# Side-chain replacements in a minibinder for a lysine methyltransferase

The target is a lysine methyltransferase from Chitinophagaceae.

Target sequence: MTKPLYIKQCKGKGRGVFCKQVIIKEELIESAPLIIIPAAQKAWVMESKLTDYFFNYCETEDALALALGFGSLYNHAEHSNADYRIDYDNRQIDFFALEDIPTGREICINYGGAYGKDYRNWFEDRNIPYQK

Starting binder sequence: SPRNSMSFEEQREFAEKAKAVLENIGSKLSKEILEELRDEISYFLEQVGDPENDPELYALLEEVYEMIQELLSQ

Structure prediction before any mutation:
């Protein structure tokens, strides 16, 4: 289930997530359980500097999710080599490869799809630089 | 289960995130959320077992555990 993932300091953009072995297209990278912040408590997160720690979790209400494991540490790229899907039935988030990812290649996600359809607004609202 | 396969590195990254969350908004979190966080940290402590397996991780997990317990006592 769990790939041999690790953290590496990336020049000019902080830490990134990598794997010690090749990941094949469509393989599961990580499944992480979620702790849910209900809609009633969301505002405190949104008013903090912690918003990029959380995923939108919109099963029945506009909530947030804190993922265990590497979760939010994957860096954003417009042309990403990985993606995620929320499994509402099991309260977990699954990260999977969009293409073969060679050993030592950074695993990147396009958070625009996960944050609705407008990822530029998400990053611009937070003043977070991203790879186009 | 994903919890059963979490490495010490994964535990460390979550514990650092949990610490930051607690420091910034912990007093505003519901009891239910604090208890869920505590339960996850407690499980990680059990997985490390002997503190000598990873002393820095164990200390971090204990610190986060105590932060949660203090918040719950309010």
């Amino acid at each position: 289930m769990t790939k041999p993932l690790y953290i590496k300091q990336c020049k000019g953009k902080g830490r990134g997530v990598f794997c010690k072995q090749v990941i094949i297209k469509e393989e599961l990278i990580e499944s992480a359980p979620l702790i849910i912040i209900p809609a009633a408590q969301k505002a405190w997160v949104m008013e903090s500097k912690l918003t990029d720690y959380f995923f939108n979790y919109c099963e029945t209400e506009d909530a947030l999710a804190l993922a265990l494991g590497f979760g939010s540490l994957y860096n954003h790229a417009e042309h990403s080599n990985a993606d995620y899907r929320i499994d509402y039935d099991n309260r977990q988030i699954d990260f999977f490869a969009l293409e073969d990812i060679p050993t030592g290649r950074e695993i990147c996600i396009n958070y625009g799809g996960a944050y609705g359809k407008d990822y530029r607004n998400w990053f611009e609202d937070r003043n977070i630089p991203y790879q186009k | 289960s994903p919890r059963n396969s979490m490495s010490f590195e994964e535990q460390r990254e979550f514990a650092e995130k949990a610490k930051a969350v607690l420091e910034n908004i912990g007093s505003k979190l519901s009891k239910e959320i604090l208890e869920e966080l505590r339960d996850e940290i407690s499980y990680f402590l059990e997985q490390v077992g002997d503190p000598e397996n990873d002393p820095e991780l164990y200390a971090l997990l204990e610190e986060v555990y105590e932060m949660i317990q203090e918040l719950l006592s309010q």

All structures and binding effects described here are computed predictions, and none has been measured.

Candidate 1. E36Q removes the charge from a glutamate on binder helix 2 that rests against target I35 and forms a salt bridge with target R91. The model says this weakens the interface. No reliable bound structure emerges, so the lost attraction to the arginine is only a plausible cause. The starting design remains the incumbent, the best so far.

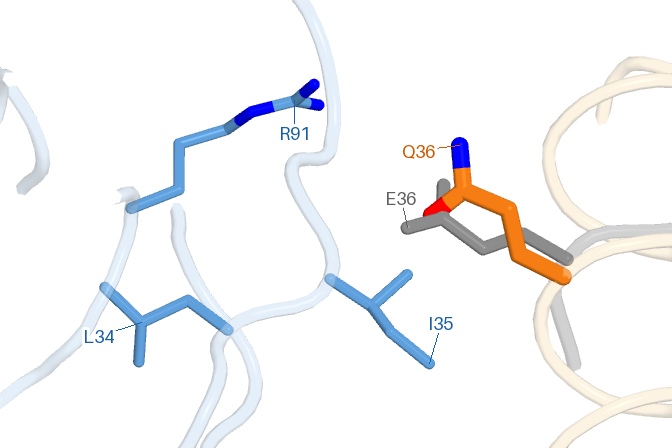
E36Q beside target L34, I35 and R91, with the old side chain gray, the new one orange and target residues blue. Here and below, any dashes link polar atoms that lie close in one sampled model; the text follows the consensus of the predictions, so the two can differ.

Candidate 2. P2F+A20I enlarges a proline in the binder's opening loop, which touches target S31 and P33, and a helix 1 alanine against target Y53. The pair yields a binder predicted to grip less firmly than the incumbent. Its placement is uncertain, and the added bulk could be awkward at either site.

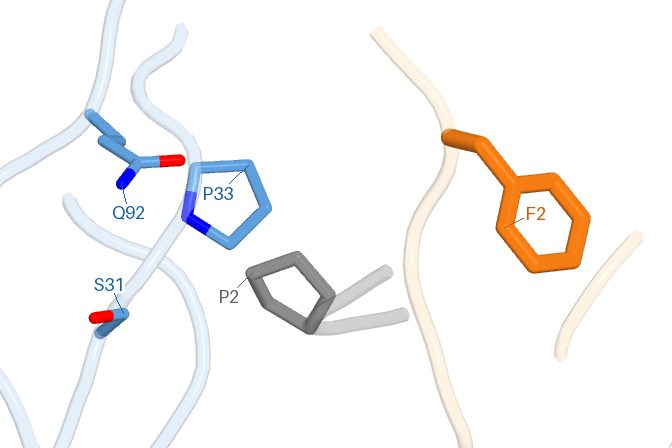
P2F laid onto the earlier design's pose, near target S31, P33 and Q92.

Candidate 3. I33R puts arginine on helix 2, where isoleucine meets target I37. It would seem to leave predicted affinity far lower. The model cannot settle on a bound arrangement, but a long, charged side chain is probably a poor partner for this nonpolar spot.

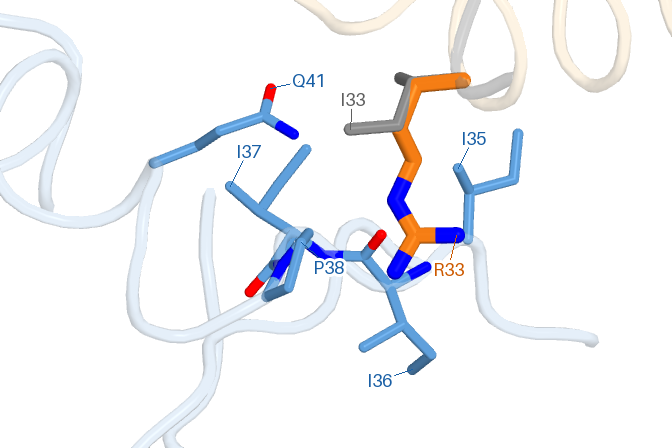
I33R laid onto the earlier design's pose, near target I35, I37 and Q41.

Candidate 4. E9A+N24K changes helix 1, where binder E9 touches target Y6 and F70 and hydrogen-bonds to the backbone of target I7, and binder N24 meets target L50. If both replacements are made, the binder is expected to bind worse. Alanine may be too short to keep the glutamate's contacts, though there is no dependable structure and the lysine could also be responsible.

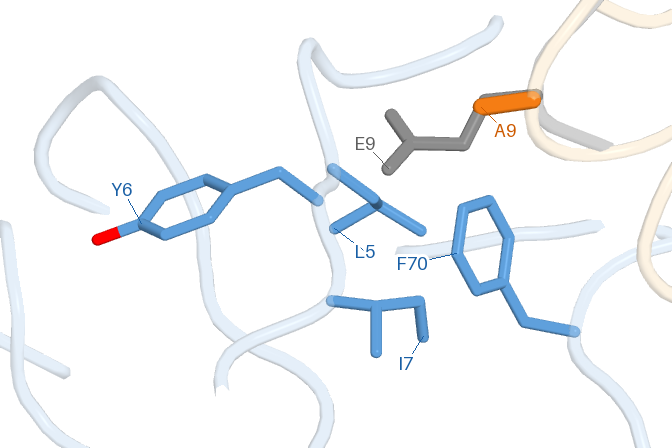
E9A laid onto the earlier design's pose, near target Y6, I7 and F70.

Candidate 5. E36D+L37A shortens neighbors on helix 2 that both touch target I35, the glutamate also pairing with target R91. When this is modeled, the complex is greatly destabilized. Its geometry is unresolved, and either shorter side chain may fail to reach the target.

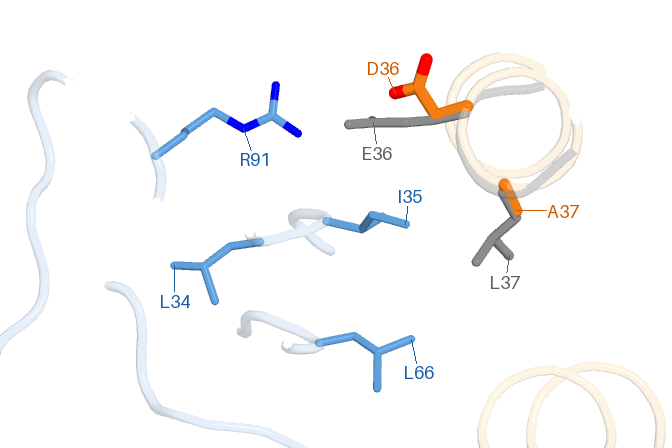
E36D+L37A laid onto the earlier design's pose, near target I35, L66 and R91.

Candidate 6. E10Q+E36Q turns two glutamates into glutamines. On helix 1, binder E10 lies against target G69 and F70, near the similarly charged target E30. Binder E36 meets target I35 and R91. After these replacements, predicted affinity is far higher, and both enter the incumbent. Binder Q10 keeps its packing and hydrogen-bonds to target E30, while binder Q36 only grazes its partners. Binder M6 and E9 gain contacts, and binder K17 loses hydrogen bonds to the target backbone. Since E36Q alone is unfavorable, the gain points to E10Q, probably because a hydrogen bond takes the place of repulsion between acids.

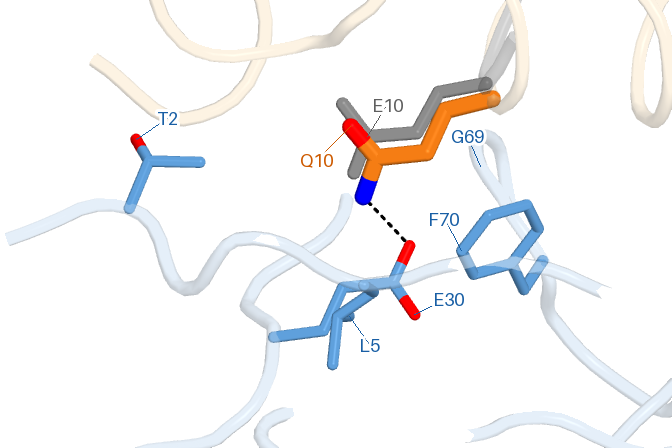
E10Q near target E30, G69 and F70.

Candidate 7. E9Y+E13D alters two helix 1 glutamates that touch target I7 and F70. Binder E13 also meets target L73 and forms a salt bridge with target R15. The model says the pair weakens the interface severely. It offers no trustworthy structure to distinguish crowding by tyrosine from the shorter reach of aspartate.

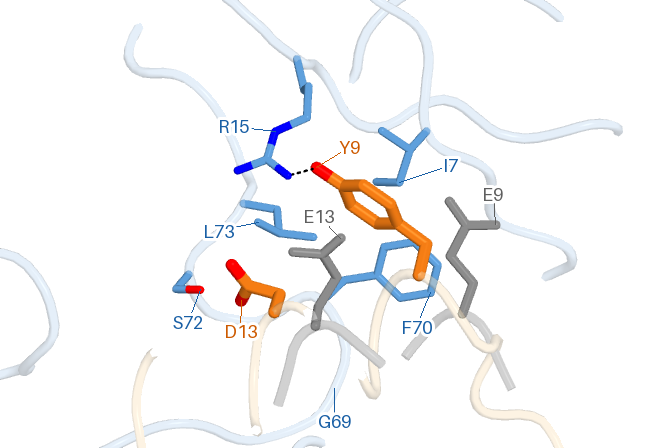
E9Y+E13D near target I7, R15, F70 and L73.

Candidate 8. L29K+L37F replaces a loop leucine that brushes target I37 and Q41, and the helix 2 leucine against target I35. This yields a binder expected to grip far less firmly than the incumbent. The new contacts are uncertain. Either a charge beside a nonpolar patch or an ill-fitting ring could account for the loss.

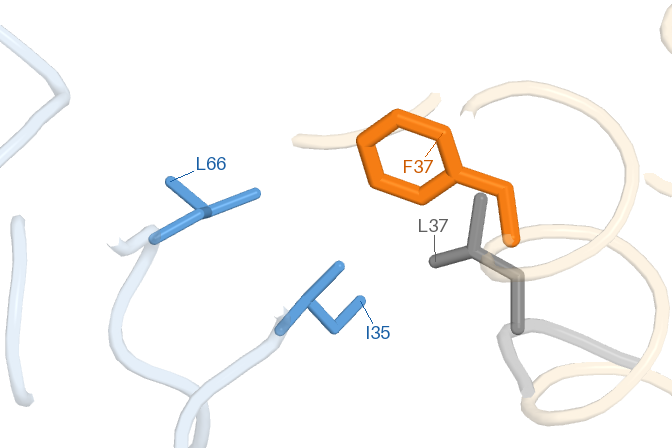
L37F near target I35 and L66.

Candidate 9. A20E extends the helix 1 alanine that touches target Y53. It would seem to leave computed affinity higher, and it joins the incumbent. The glutamate still lies against the tyrosine and now hydrogen-bonds to it. A carboxylate is a good acceptor for a tyrosine hydroxyl, so the benefit likely comes from adding a polar bond while preserving the packing.

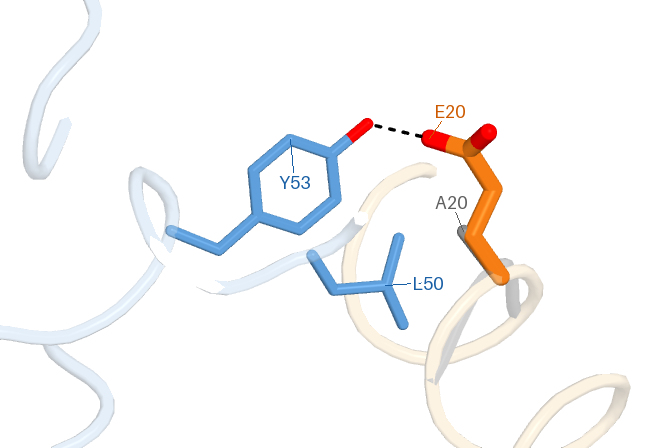
A20E near target L50 and Y53.

Candidate 10. Q10R+N24D places charges where binder Q10 bonds to target E30 and binder N24 touches target L50. If both are made, the binder is predicted to bind far worse. Yet the arginine forms a salt bridge with target E30 and bonds to the backbone of target K3, and the aspartate still touches target L50. Binder M6 and E9 lose contact with target A32 and I7, respectively, but the contacts do not readily explain so large a drop.

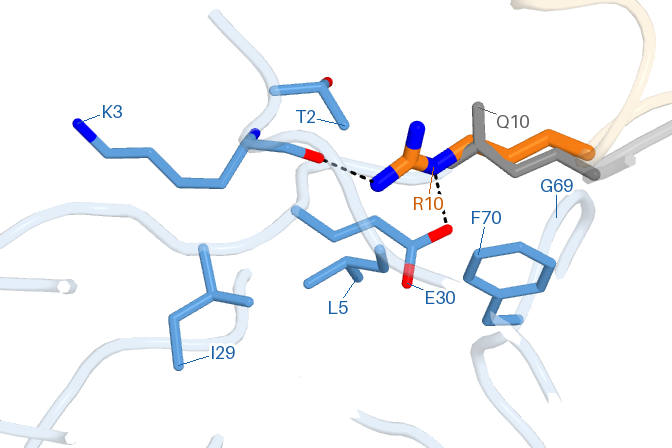
Q10R near target T2, K3, L5, E30 and F70.

Candidate 11. I33V+E40A trims two helix 2 residues, the isoleucine against target I37 and the glutamate against target L68. When the pair is modeled, the complex is stabilized, so both replacements pass into the incumbent. The smaller side chains keep their partners, and binder Q36 gains a hydrogen bond to the backbone of target I36. Removing a charge beside leucine may help, as may a better seating of the helix, but neither replacement can be credited separately.

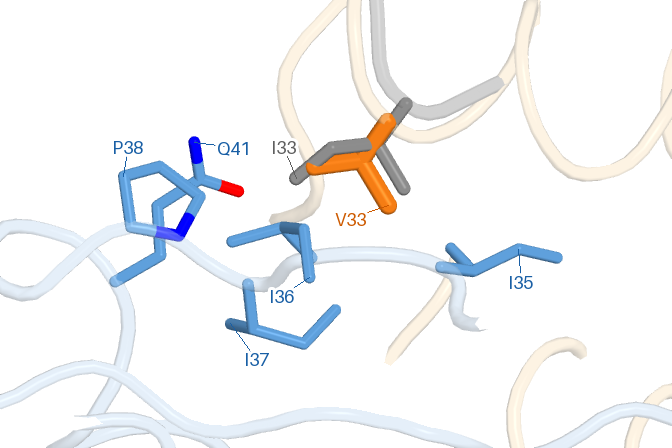
I33V near target I36, I37 and Q41.

Candidate 12. E9H+F14K changes the glutamate beside target I7 and F70, and a helix 1 phenylalanine nestled among target I35, L66, A67 and L68. After the change, predicted affinity is far lower. No convincing complex emerges. Burying lysine in this hydrophobic patch would probably be costly, although the histidine may contribute.

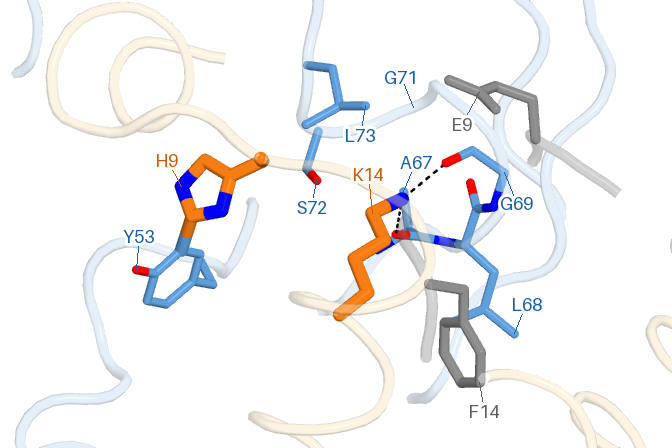
E9H+F14K, with target Y53, A67, L68 and G69.

Candidate 13. E9R reverses the charge of the binder glutamate that touches target I7 and F70. The model says this greatly weakens the interface. The arginine retains target F70 and bonds to the backbone of target L5, but sits near the positive target K20. Binder E13 also loses its salt bridge to target R15, and binder R3 and F14 lose some packing. Repulsion that unsettles neighboring contacts is a reasonable explanation.

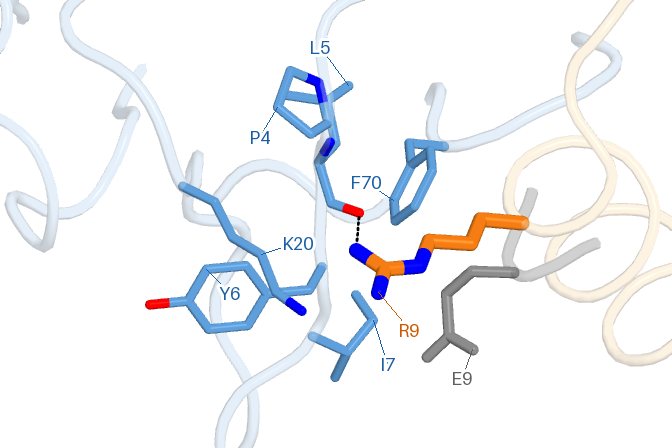
E9R near target L5, I7, K20 and F70.

Candidate 14. E13H replaces the glutamate that pairs with target R15 and lies against target I7, F70 and L73. It yields a binder predicted to grip about as firmly as the incumbent, which stays unchanged. Histidine gives up the salt bridge but still touches target F70 and L73, and adds a hydrogen bond to the backbone of that phenylalanine. Binder E9 also picks up target Y6. The salt bridge therefore seems replaceable when other contacts compensate.

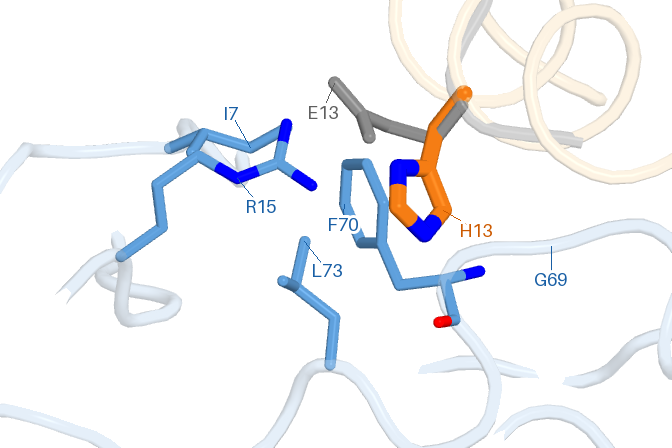
E13H near target R15, F70 and L73.

Candidate 15. E13R+K17E reverses two charges on helix 1. Binder E13 pairs with target R15, while binder K17 lies along target Y53 and bonds to the backbone of target G69 and F70. If both are made, the binder is expected to bind far worse. The arginine now faces the like charge of target R15, and the glutamate trades the lysine's contacts for a hydrogen bond to target S72. Repulsion and the loss of a donor for backbone carbonyls could each matter.

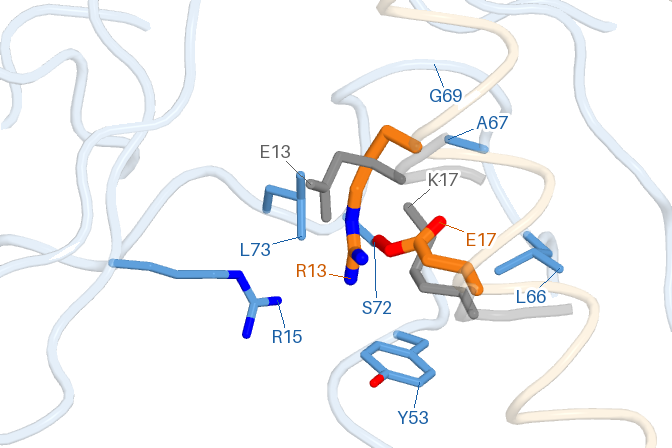
E13R+K17E near target R15, Y53, G69 and S72.

Candidate 16. M6F+F14H changes a loop methionine touching target L68 and the phenylalanine among target I35, L66, A67 and L68. The pair would seem to leave modeled affinity far lower. Binder F6 adds contact with target P33, but binder H14 retains only target L68. The smaller, more polar ring probably covers the hydrophobic patch poorly, though an effect of M6F cannot be excluded.

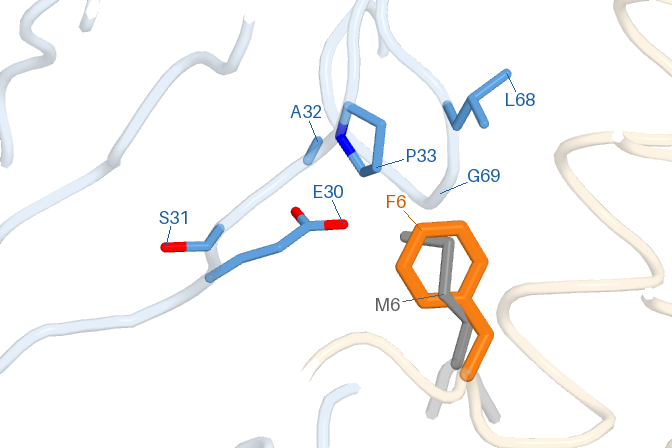
M6F near target A32, P33 and L68.

Candidate 17. N24F+S30R replaces the asparagine against target L50 and a serine, in the loop between the binder's helices, that bonds to target Q41 through both side chain and backbone. When this is modeled, the complex is destabilized. Phenylalanine touches target K49 and L50, while binder V21 loses its contact with the latter. Arginine rests against target Q41 but keeps only the backbone bond. Either the displaced packing or the missing serine hydroxyl may be the cost.

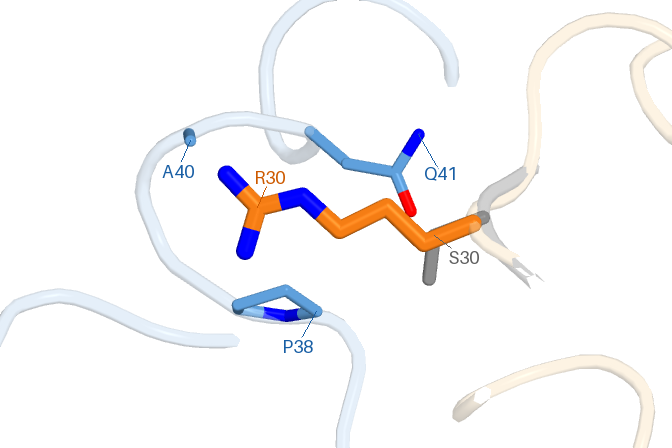
S30R near target P38, A40 and Q41.

Candidate 18. I25W enlarges the helix 1 isoleucine that sits against target W44 and V45. After this replacement, predicted affinity is far lower. The tryptophan keeps only target W44, and binder V21 parts from target F54. The ring is probably too bulky for the space and lifts nearby residues away.

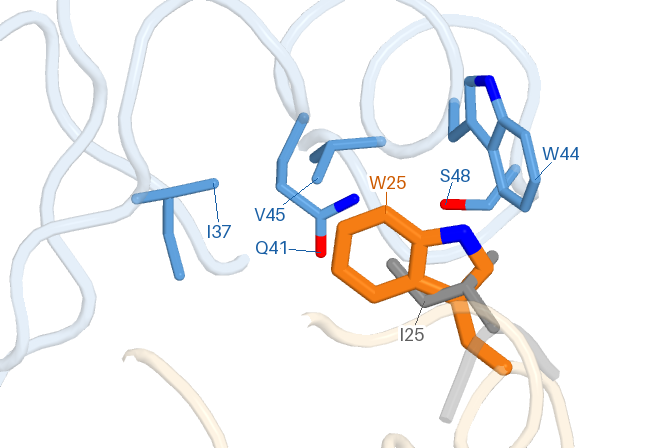
I25W near target W44, V45 and S48.

The best design overall is candidate 11, which carries E10Q+A20E+I33V+E36Q+E40A and is predicted to bind far better than the starting design.

Final binder sequence: SPRNSMSFEQQREFAEKAKEVLENIGSKLSKEVLEQLRDAISYFLEQVGDPENDPELYALLEEVYEMIQELLSQ

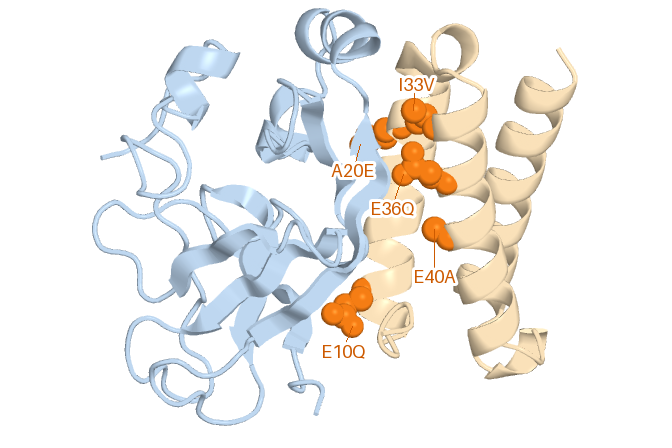
The whole final complex, with the target pale blue, the binder pale orange and side chains that differ from the start as orange spheres.

The predictions favor a binder that covers the target's nonpolar surface with closely fitted side chains. Binder F14 sits among target I35, L66, A67 and L68, with binder M6, L37, A40 and F44 around the same patch. Binder V21, I25 and V33 supply compact, branched partners for target F54, W44 and I37, respectively.

At polar sites, the predictions favor neutral glutamine at binder position 10 facing target E30, and glutamate at position 20 facing target Y53. Glutamate remains the preferred choice at binder position 9, while position 13 accepts glutamate or histidine. Binder K17 and S30 supply hydrogen bonds to the target's backbone and its Q41, respectively. Binder Q36 ends up bonded to target I36 and R91, though it shows no benefit alone.

The clearest things to avoid, by these predictions, are arginine at binder positions 9 and 33 and tryptophan at position 25. Paired replacements also cast doubt on polar residues at binder position 14, resizing position 37, and reversing the charges at positions 13 and 17.